# Side-chain requirements of a minibinder against a Parcubacteria sigma factor

The target is an RNA polymerase sigma factor from the Parcubacteria group, possibly a single domain of it. The site is a largely helical surface where aromatic and aliphatic side chains lie among polar and charged ones.

Target sequence: MRTNLNQLFETAYRDESDAIFRFCLVRVSDRDQALEIMQETFLRFWQSLSLQQEILNKRAFLFTIARYLIIDWYRKKKSFSLDRMNENKKEMYDLIDEKTTEDIPFNAEGRYLIERIDELAASYRDPVYLRFVECLSPVEIGDVLGISANTASVRINRGLLKLRKRAGYDYIY

The binder has 64 residues, with an N-terminal loop and two helices.

Starting design: MKKVTIKDREEFLEALKSVLMSLAEEAEKTSDKKKKKRMKKLVKDIKKAAKLVAKLLKKEKKKK

Predicted starting complex, target first:
């Protein structure tokens, strides 16, 4: 029983830990905080495995947990500095280059894409990020964001159009 | 989401230690330089995770 759970956990950690860390880092712009949130994400994943809950989509479930933890972190955060936040973003972009895996398909460098996505309005940012950086399907994105797959598709498409307008790119797929 | 208990954290810490040992052994046997590098990085991340979970466990037990 525990040996099988350990194998399931190991596989999920091996496959997804960099993606979850990257997702957290982009949103909190603090390496230590992103690492802590990533670890809580995997702890809650382990808890679900231990309760023998059926997890139909490991990736969507992990991003769902991470998103909830990030929202909780922001709810508890009482202050921030705009200048400090800008400095953290520069450091975050450098760390993302270190954490980008070769398995992520990009038409451009991952850092460049993430910087452009970061400029989008909030309602498009996560749908576009999850679609093009983490390669989740619209159904999976809907599950993560608590919206329909159709709404996710609409936001992805509109976000992509806004990226093409801002950057002059005709080839963001 | 369900509340995380002290027992949940203890079991998770044991799982992290088990995975750490397994990956460290696998990394020593791996000849592919790129795969070995990824495995060593994962081992470092899991060590960090284990330290943080142990810290949280100590903090939660102190509250009792």
């Amino acid at each position: 029983m525990r040996t099988n759970l350990n194998q399931l956990f190991e596989t999920a950690y091996r496959d997804e830990s960099d993606a979850i860390f990257r997702f957290c880092l982009v949103r909190v712009s603090d390496r230590d905080q992103a690492l802590e949130i990533m670890q809580e994400t995997f702890l809650r994943f382990w808890q679900s495995l231990s309760l023998q809950q059926e997890i139909l989509n490991k990736r969507a479930f992990l991003f769902t947990i991470a998103r909830y933890l990030i929202i909780d972190w922001y709810r508890k955060k009482k202050s921030f500095s705009l200048d400090r936040m800008n400095e953290n973003k520069k450091e975050m972009y450098d760390l993302i280059d270190e954490k980008t895996t070769e398995d992520i398909p990009f038409n451009a460098e991952g850092r460049y894409l993430i910087e452009r996505i970061d400029e989008l309005a909030a309602s498009y940012r996560d749908p576009v990020y999850l679609r093009f950086v983490e390669c989740l399907s619209p159904v999976e994105i809907g599950d993560v964001l608590g919206i329909s797959a159709n709404t996710a598709s609409v936001r992805i498409n509109r976000g992509l159009l806004k990226l093409r307008k801002r950057a002059g790119y005709d080839y963001i797929y | 989401m369900k509340k995380v208990t002290i027992k949940d954290r203890e079991e998770f810490l044991e799982a992290l230690k088990s995975v750490l040992m397994s990956l460290a052994e696998e990394a020593e046997k791996t000849s592919d330089k790129k795969k070995k590098k990824r495995m060593k990085k994962l081992v470092k991340d899991i060590k960090k995770a284990a330290k943080l979970v142990a810290k949280l466990l100590k903090k939660e037990k102190k509250k009792k």

All structures and effects on binding described here are computed, not measured. Each candidate is made from the baseline, the best design so far, and its edits are carried forward only if it becomes the new baseline.

## The edges of the interface

The first candidate edits binder Lys2 to Tyr. This loop lysine lies against target Leu51 and makes a backbone hydrogen bond to target Arg44. Predicted affinity falls. The binder can no longer be placed reliably, so a poor fit of the ring is only a conjecture.

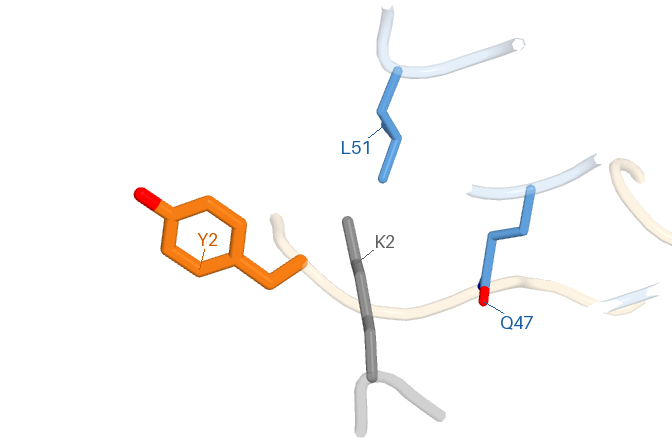
Lys2 to Tyr, overlaid on the earlier pose near target Gln47 and Leu51, with the old side chain gray, the new one orange and target residues blue. Dashes in these pictures mark polar contacts in a single prediction; only those that persist from model to model count as bonds in the text.

In the second helix, Lys48 to Met replaces a residue that touches target Leu35 and approaches the like charge of target Arg31. Predicted affinity is essentially unchanged. Methionine finds no stable partner, so lost packing may offset any relief from repulsion.

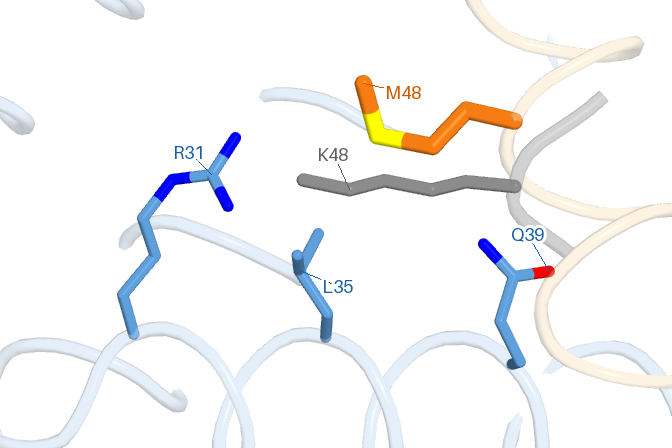
Lys48 to Met, with target Arg31, Leu35 and Gln39.

Glu11 to Lys and Ala15 to Arg alter the first helix, where the glutamate forms a salt bridge with target Arg2 and the alanine rests on target Trp46. The pair decreases predicted affinity, and no dependable pose emerges. Added positive charge near target Arg2 is a plausible cause.

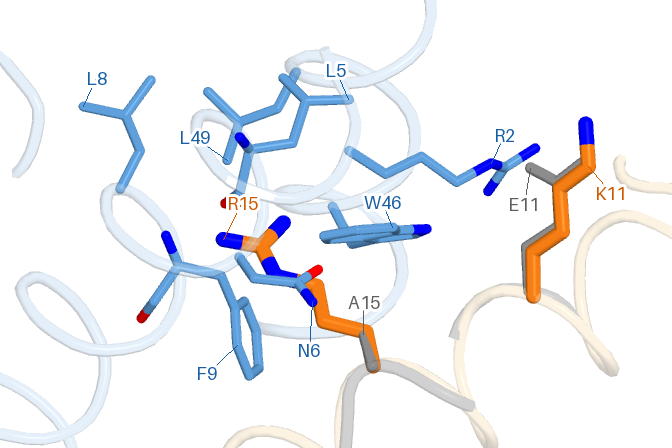
Glu11 to Lys and Ala15 to Arg, overlaid on the earlier pose near target Arg2, Asn6, Phe9 and Trp46.

Leu56 to Asp changes a second-helix residue that only grazes target Glu40. Predicted affinity rises sharply, and this candidate becomes the baseline. The aspartate makes no lasting contact, although binder Leu52 now reaches target Leu35. These contacts do not explain so large a gain.

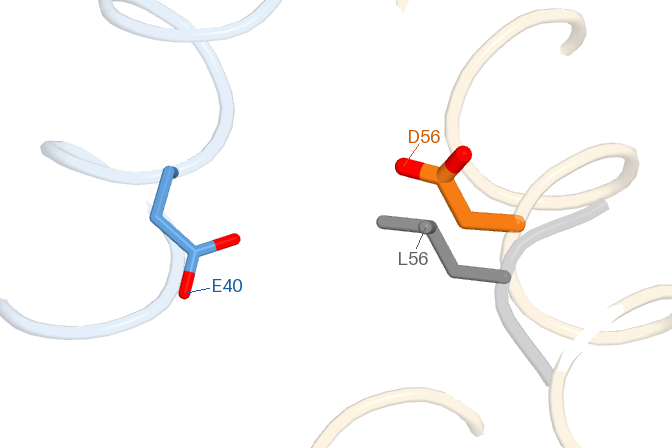
Leu56 to Asp, with target Glu40.

## Along the target helix from Gln39 to Leu51

The next candidate combines Arg9 to Leu with Ala49 to Tyr. The first-helix arginine pairs with target Glu40 and touches target Leu43, while the second-helix alanine sits against target Gln39. A large fall in predicted affinity follows. Leucine keeps the Leu43 contact, tyrosine hydrogen-bonds to the Gln39 backbone, and binder Leu16 leaves target Tyr13. The lost salt bridge or the need to accommodate a hydroxyl could be responsible.

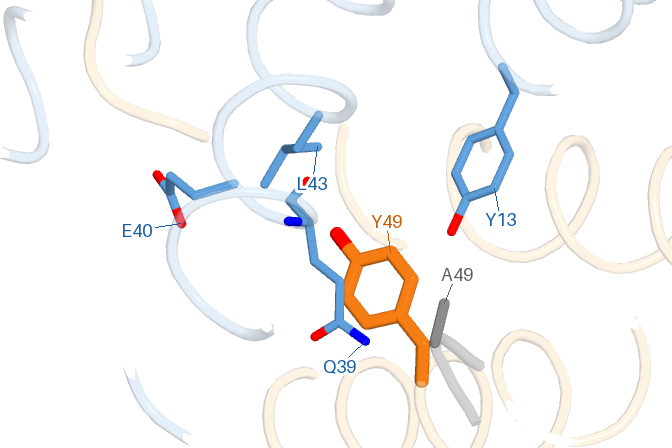
Ala49 to Tyr, with target Tyr13, Gln39, Glu40 and Leu43.

Val4 to Trp is paired with Lys41 to Asn. The loop valine nestles against target Leu43 and Arg44, whereas the second-helix lysine just brushes target Asp18. Predicted affinity decreases steeply, leaving the pose uncertain. Tryptophan may be too large for the valine's space, though neither edit is tested alone.

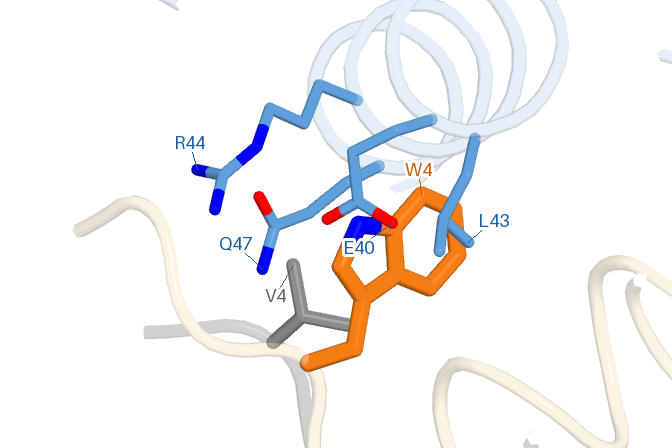
Val4 to Trp, overlaid on the earlier pose near target Glu40, Leu43, Arg44 and Gln47.

Ala49 to Gly removes the methyl group that meets target Gln39. Predicted affinity holds about level. Glycine retains only a marginal contact there, suggesting that the methyl contributes little.

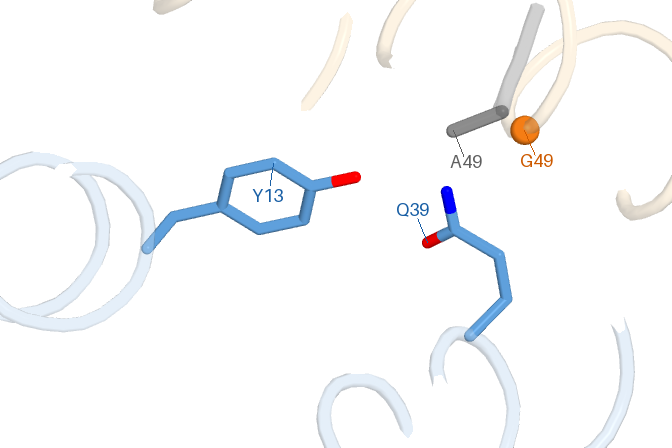
Ala49 to Gly, with target Tyr13 and Gln39.

Three first-helix edits come together: Asp8 to Gln, Glu11 to Lys and Phe12 to Ile. In the baseline, the aspartate hydrogen-bonds to target Gln47, the glutamate leans on target Trp46, and the phenylalanine sits among target Phe9, Phe42, Leu43 and Trp46. Predicted affinity falls heavily, with no trustworthy pose. A smaller, branched isoleucine probably fills this aromatic pocket poorly, but the other edits may share the cost.

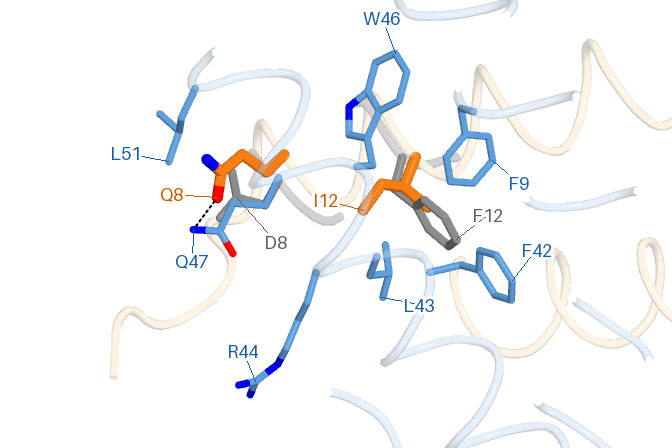
Phe12 to Ile and Asp8 to Gln, with target Phe9, Phe42, Leu43, Trp46 and Gln47.

Glu11 to Val, Phe12 to Leu and Ala49 to Gly revisit the contacts with the target's Trp46, aromatic pocket and Gln39, respectively. The decrease in predicted affinity is large, and the binder's placement is unresolved. Since the glycine edit alone is neutral, suspicion rests on the lost ring and on valine, a poor helix former.

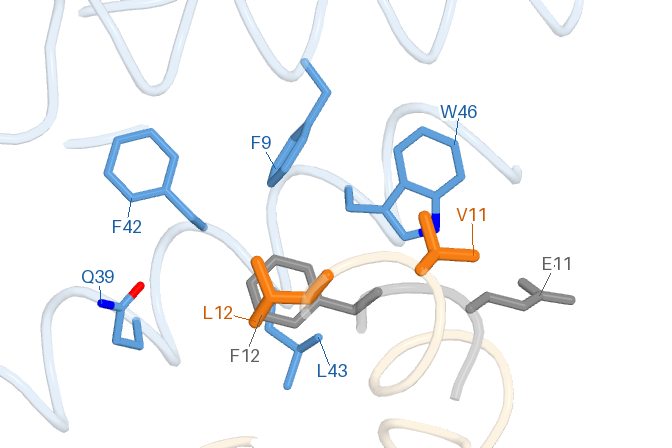
Phe12 to Leu and Glu11 to Val, with target Phe9, Phe42, Leu43 and Trp46.

Another candidate carries Lys2 to Ser, Glu11 to Phe and Val19 to Asn. On the target, the lysine meets Arg44 and Leu51, the glutamate Trp46, and the first-helix valine Phe9 and Glu10. Predicted affinity falls far below the baseline. Without a reliable pose the cause is unclear, although polar asparagine may suit target Phe9 badly.

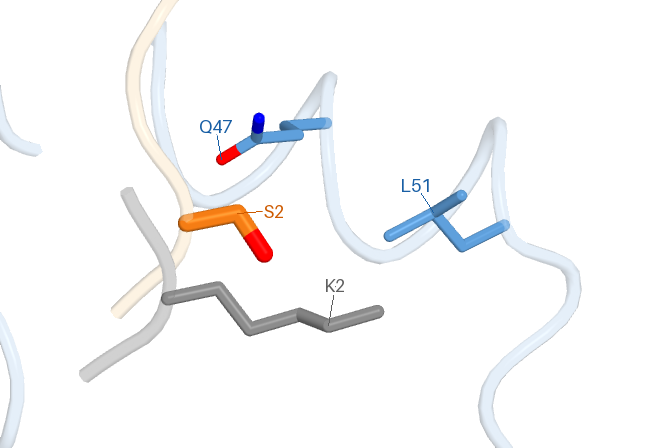
Lys2 to Ser, with target Gln47 and Leu51.

Lys2 to Pro changes only the loop residue beside target Arg44 and Leu51. Predicted affinity scarcely moves. Proline loses the backbone hydrogen bond and merely skims target Arg44, Gln47 and Leu51, so the lysine's contacts appear dispensable.

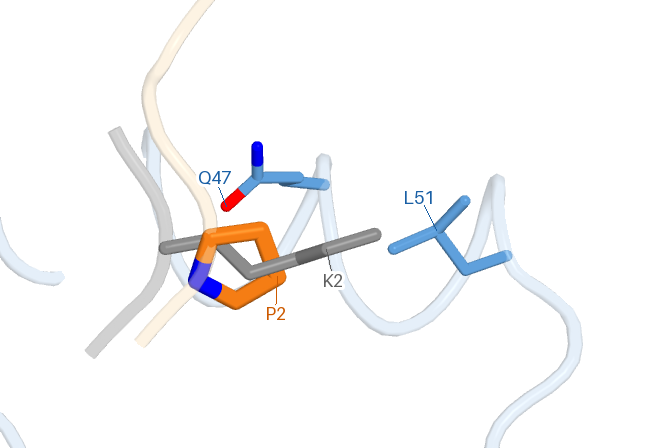
Lys2 to Pro, with target Gln47 and Leu51.

Lys2 to Leu, Asp8 to His and Lys41 to Leu affect those same loop contacts, the hydrogen bond to target Gln47 and a faint contact with target Asp18. Together they decrease predicted affinity. Binder Leu2 keeps the backbone bond, Leu41 has no steady partner, and His8 lies against target Gln47 and Leu51 without a hydrogen bond. That loss, or binder Leu16 leaving target Phe9, may outweigh a new salt bridge from binder Arg38 to target Asp18.

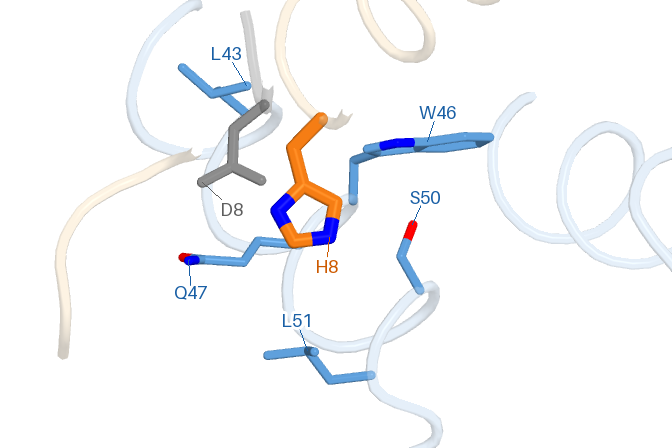
Asp8 to His, with target Trp46, Gln47 and Leu51.

## The surface around target Trp46 and Tyr13

Ala15 to Thr and Ala49 to Phe enlarge two small residues, the first touching target Phe9 and Trp46 and the second target Gln39. Predicted affinity increases, and both edits enter the baseline. Threonine hydrogen-bonds to target Trp46, while phenylalanine spreads across target Tyr13, Met38, Gln39 and Phe42. The ring seems to fill space that alanine leaves empty, but the gain belongs to the pair.

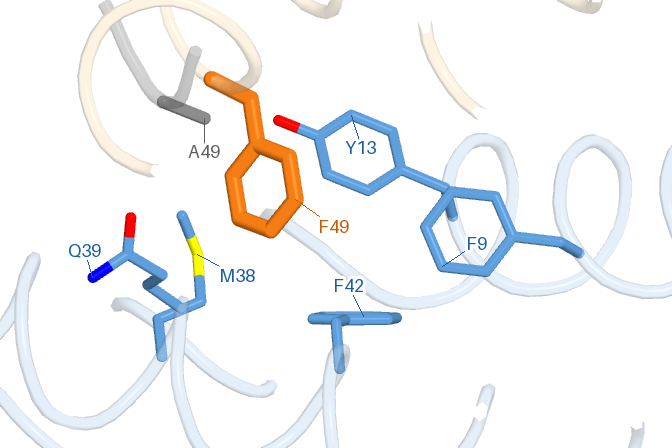
Ala49 to Phe, with target Phe9, Tyr13, Met38, Gln39 and Phe42.

Lys3 to Ala, Glu11 to Val and Thr15 to Gln follow. The loop lysine bonds through its backbone to target Gln47, and the other two residues contact target Trp46. Predicted affinity falls sharply, and no pose is well defined. Because alanine can keep a backbone bond, disruption around the tryptophan seems the likelier cause.

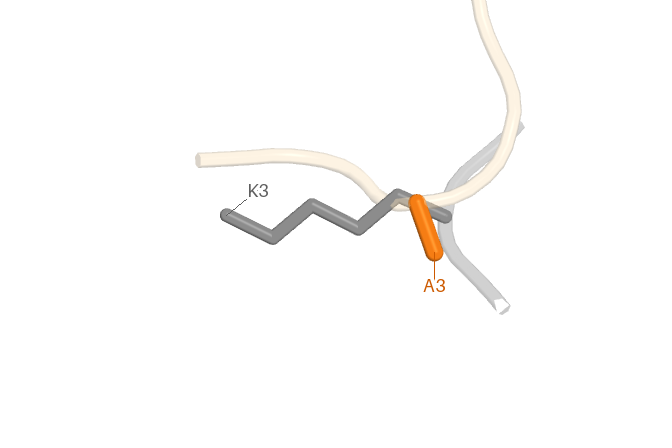
Lys3 to Ala, overlaid on the earlier pose, with no target residue close enough to draw.

Glu26 to Asp, Leu42 to Gln and Asp45 to His span both helices. The glutamate has no persistent contact, the leucine rests on target Tyr13 and Arg14, and the aspartate hydrogen-bonds to target Tyr13 near the like charge of target Asp18. Predicted affinity rises, making this the baseline. Binder Asp26 forms a salt bridge with target Arg14, despite nearby target Glu10. The glutamine hydrogen-bonds to target Ser17, to the backbone of target Arg14 and, through its own backbone, to target Tyr13. The histidine settles against target Phe21 and Leu35. Better polar pairing and less repulsion at target Asp18 probably help, though no edit is isolated.

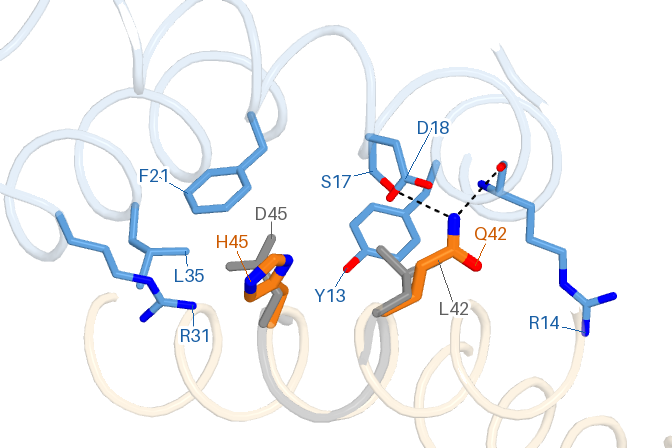
Leu42 to Gln and Asp45 to His, with the old binder overlaid on the new pose near target Tyr13, Arg14, Ser17, Asp18, Phe21 and Leu35.

Phe49 to Trp enlarges the ring lying among target Tyr13, Met38, Gln39 and Phe42. Predicted affinity stays much the same, so phenylalanine is retained. Tryptophan trades target Met38 for Phe9, while binder His45 leaves target Phe21 and hydrogen-bonds to target Tyr13 and Gln39. Gains and losses appear to cancel.

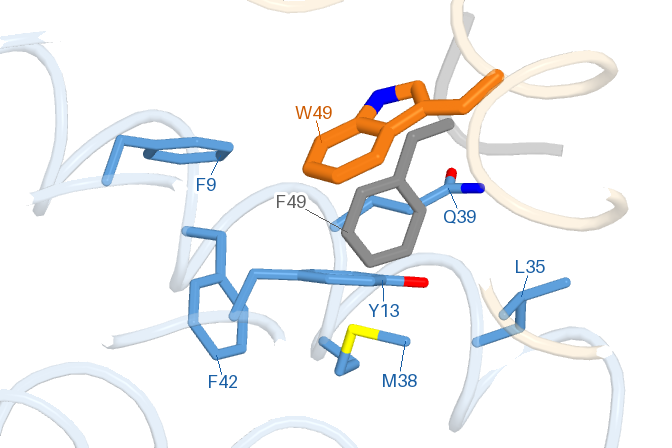
Phe49 to Trp, with target Phe9, Tyr13, Met38, Gln39 and Phe42.

## The interface as a whole

The best design carries Ala15 to Thr, Glu26 to Asp, Leu42 to Gln, Asp45 to His, Ala49 to Phe and Leu56 to Asp. Its interface is confidently modelled, and its predicted affinity is far above that of the start.

Final design: MKKVTIKDREEFLETLKSVLMSLAEDAEKTSDKKKKKRMKKQVKHIKKFAKLVAKDLKKEKKKK

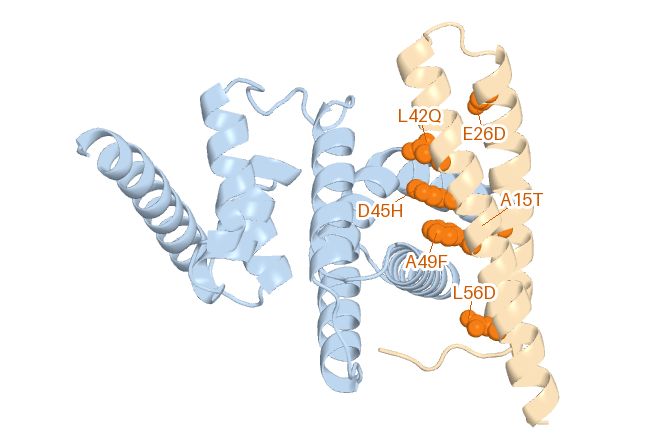
The whole final complex, with the target pale blue, the binder pale orange and side chains that differ from the start as orange spheres.

The predictions favor an aromatic center, with binder Phe12 among target Phe9, Phe42, Leu43 and Trp46, and phenylalanine or tryptophan at binder position 49 beside target Tyr13. Around it, they favor compact hydrophobic residues at binder positions 4 and 19, hydrogen-bonding side chains at 8, 15 and 42, histidine at 45, and charges at 9 and 26 that complement target Glu40 and Arg14. Most of these preferences are inferred from combined edits. Only aspartate at binder position 56 improves predicted affinity in isolation, for reasons the contacts leave open.

The predictions disfavor tyrosine at binder position 2 and, within combinations, tryptophan at 4, aliphatic residues at 9 or 12, and long side chains at 15. Every candidate that replaces binder Glu11 also loses predicted affinity, always alongside other edits, so the cautious choice is to keep this glutamate beside target Arg2 and Trp46.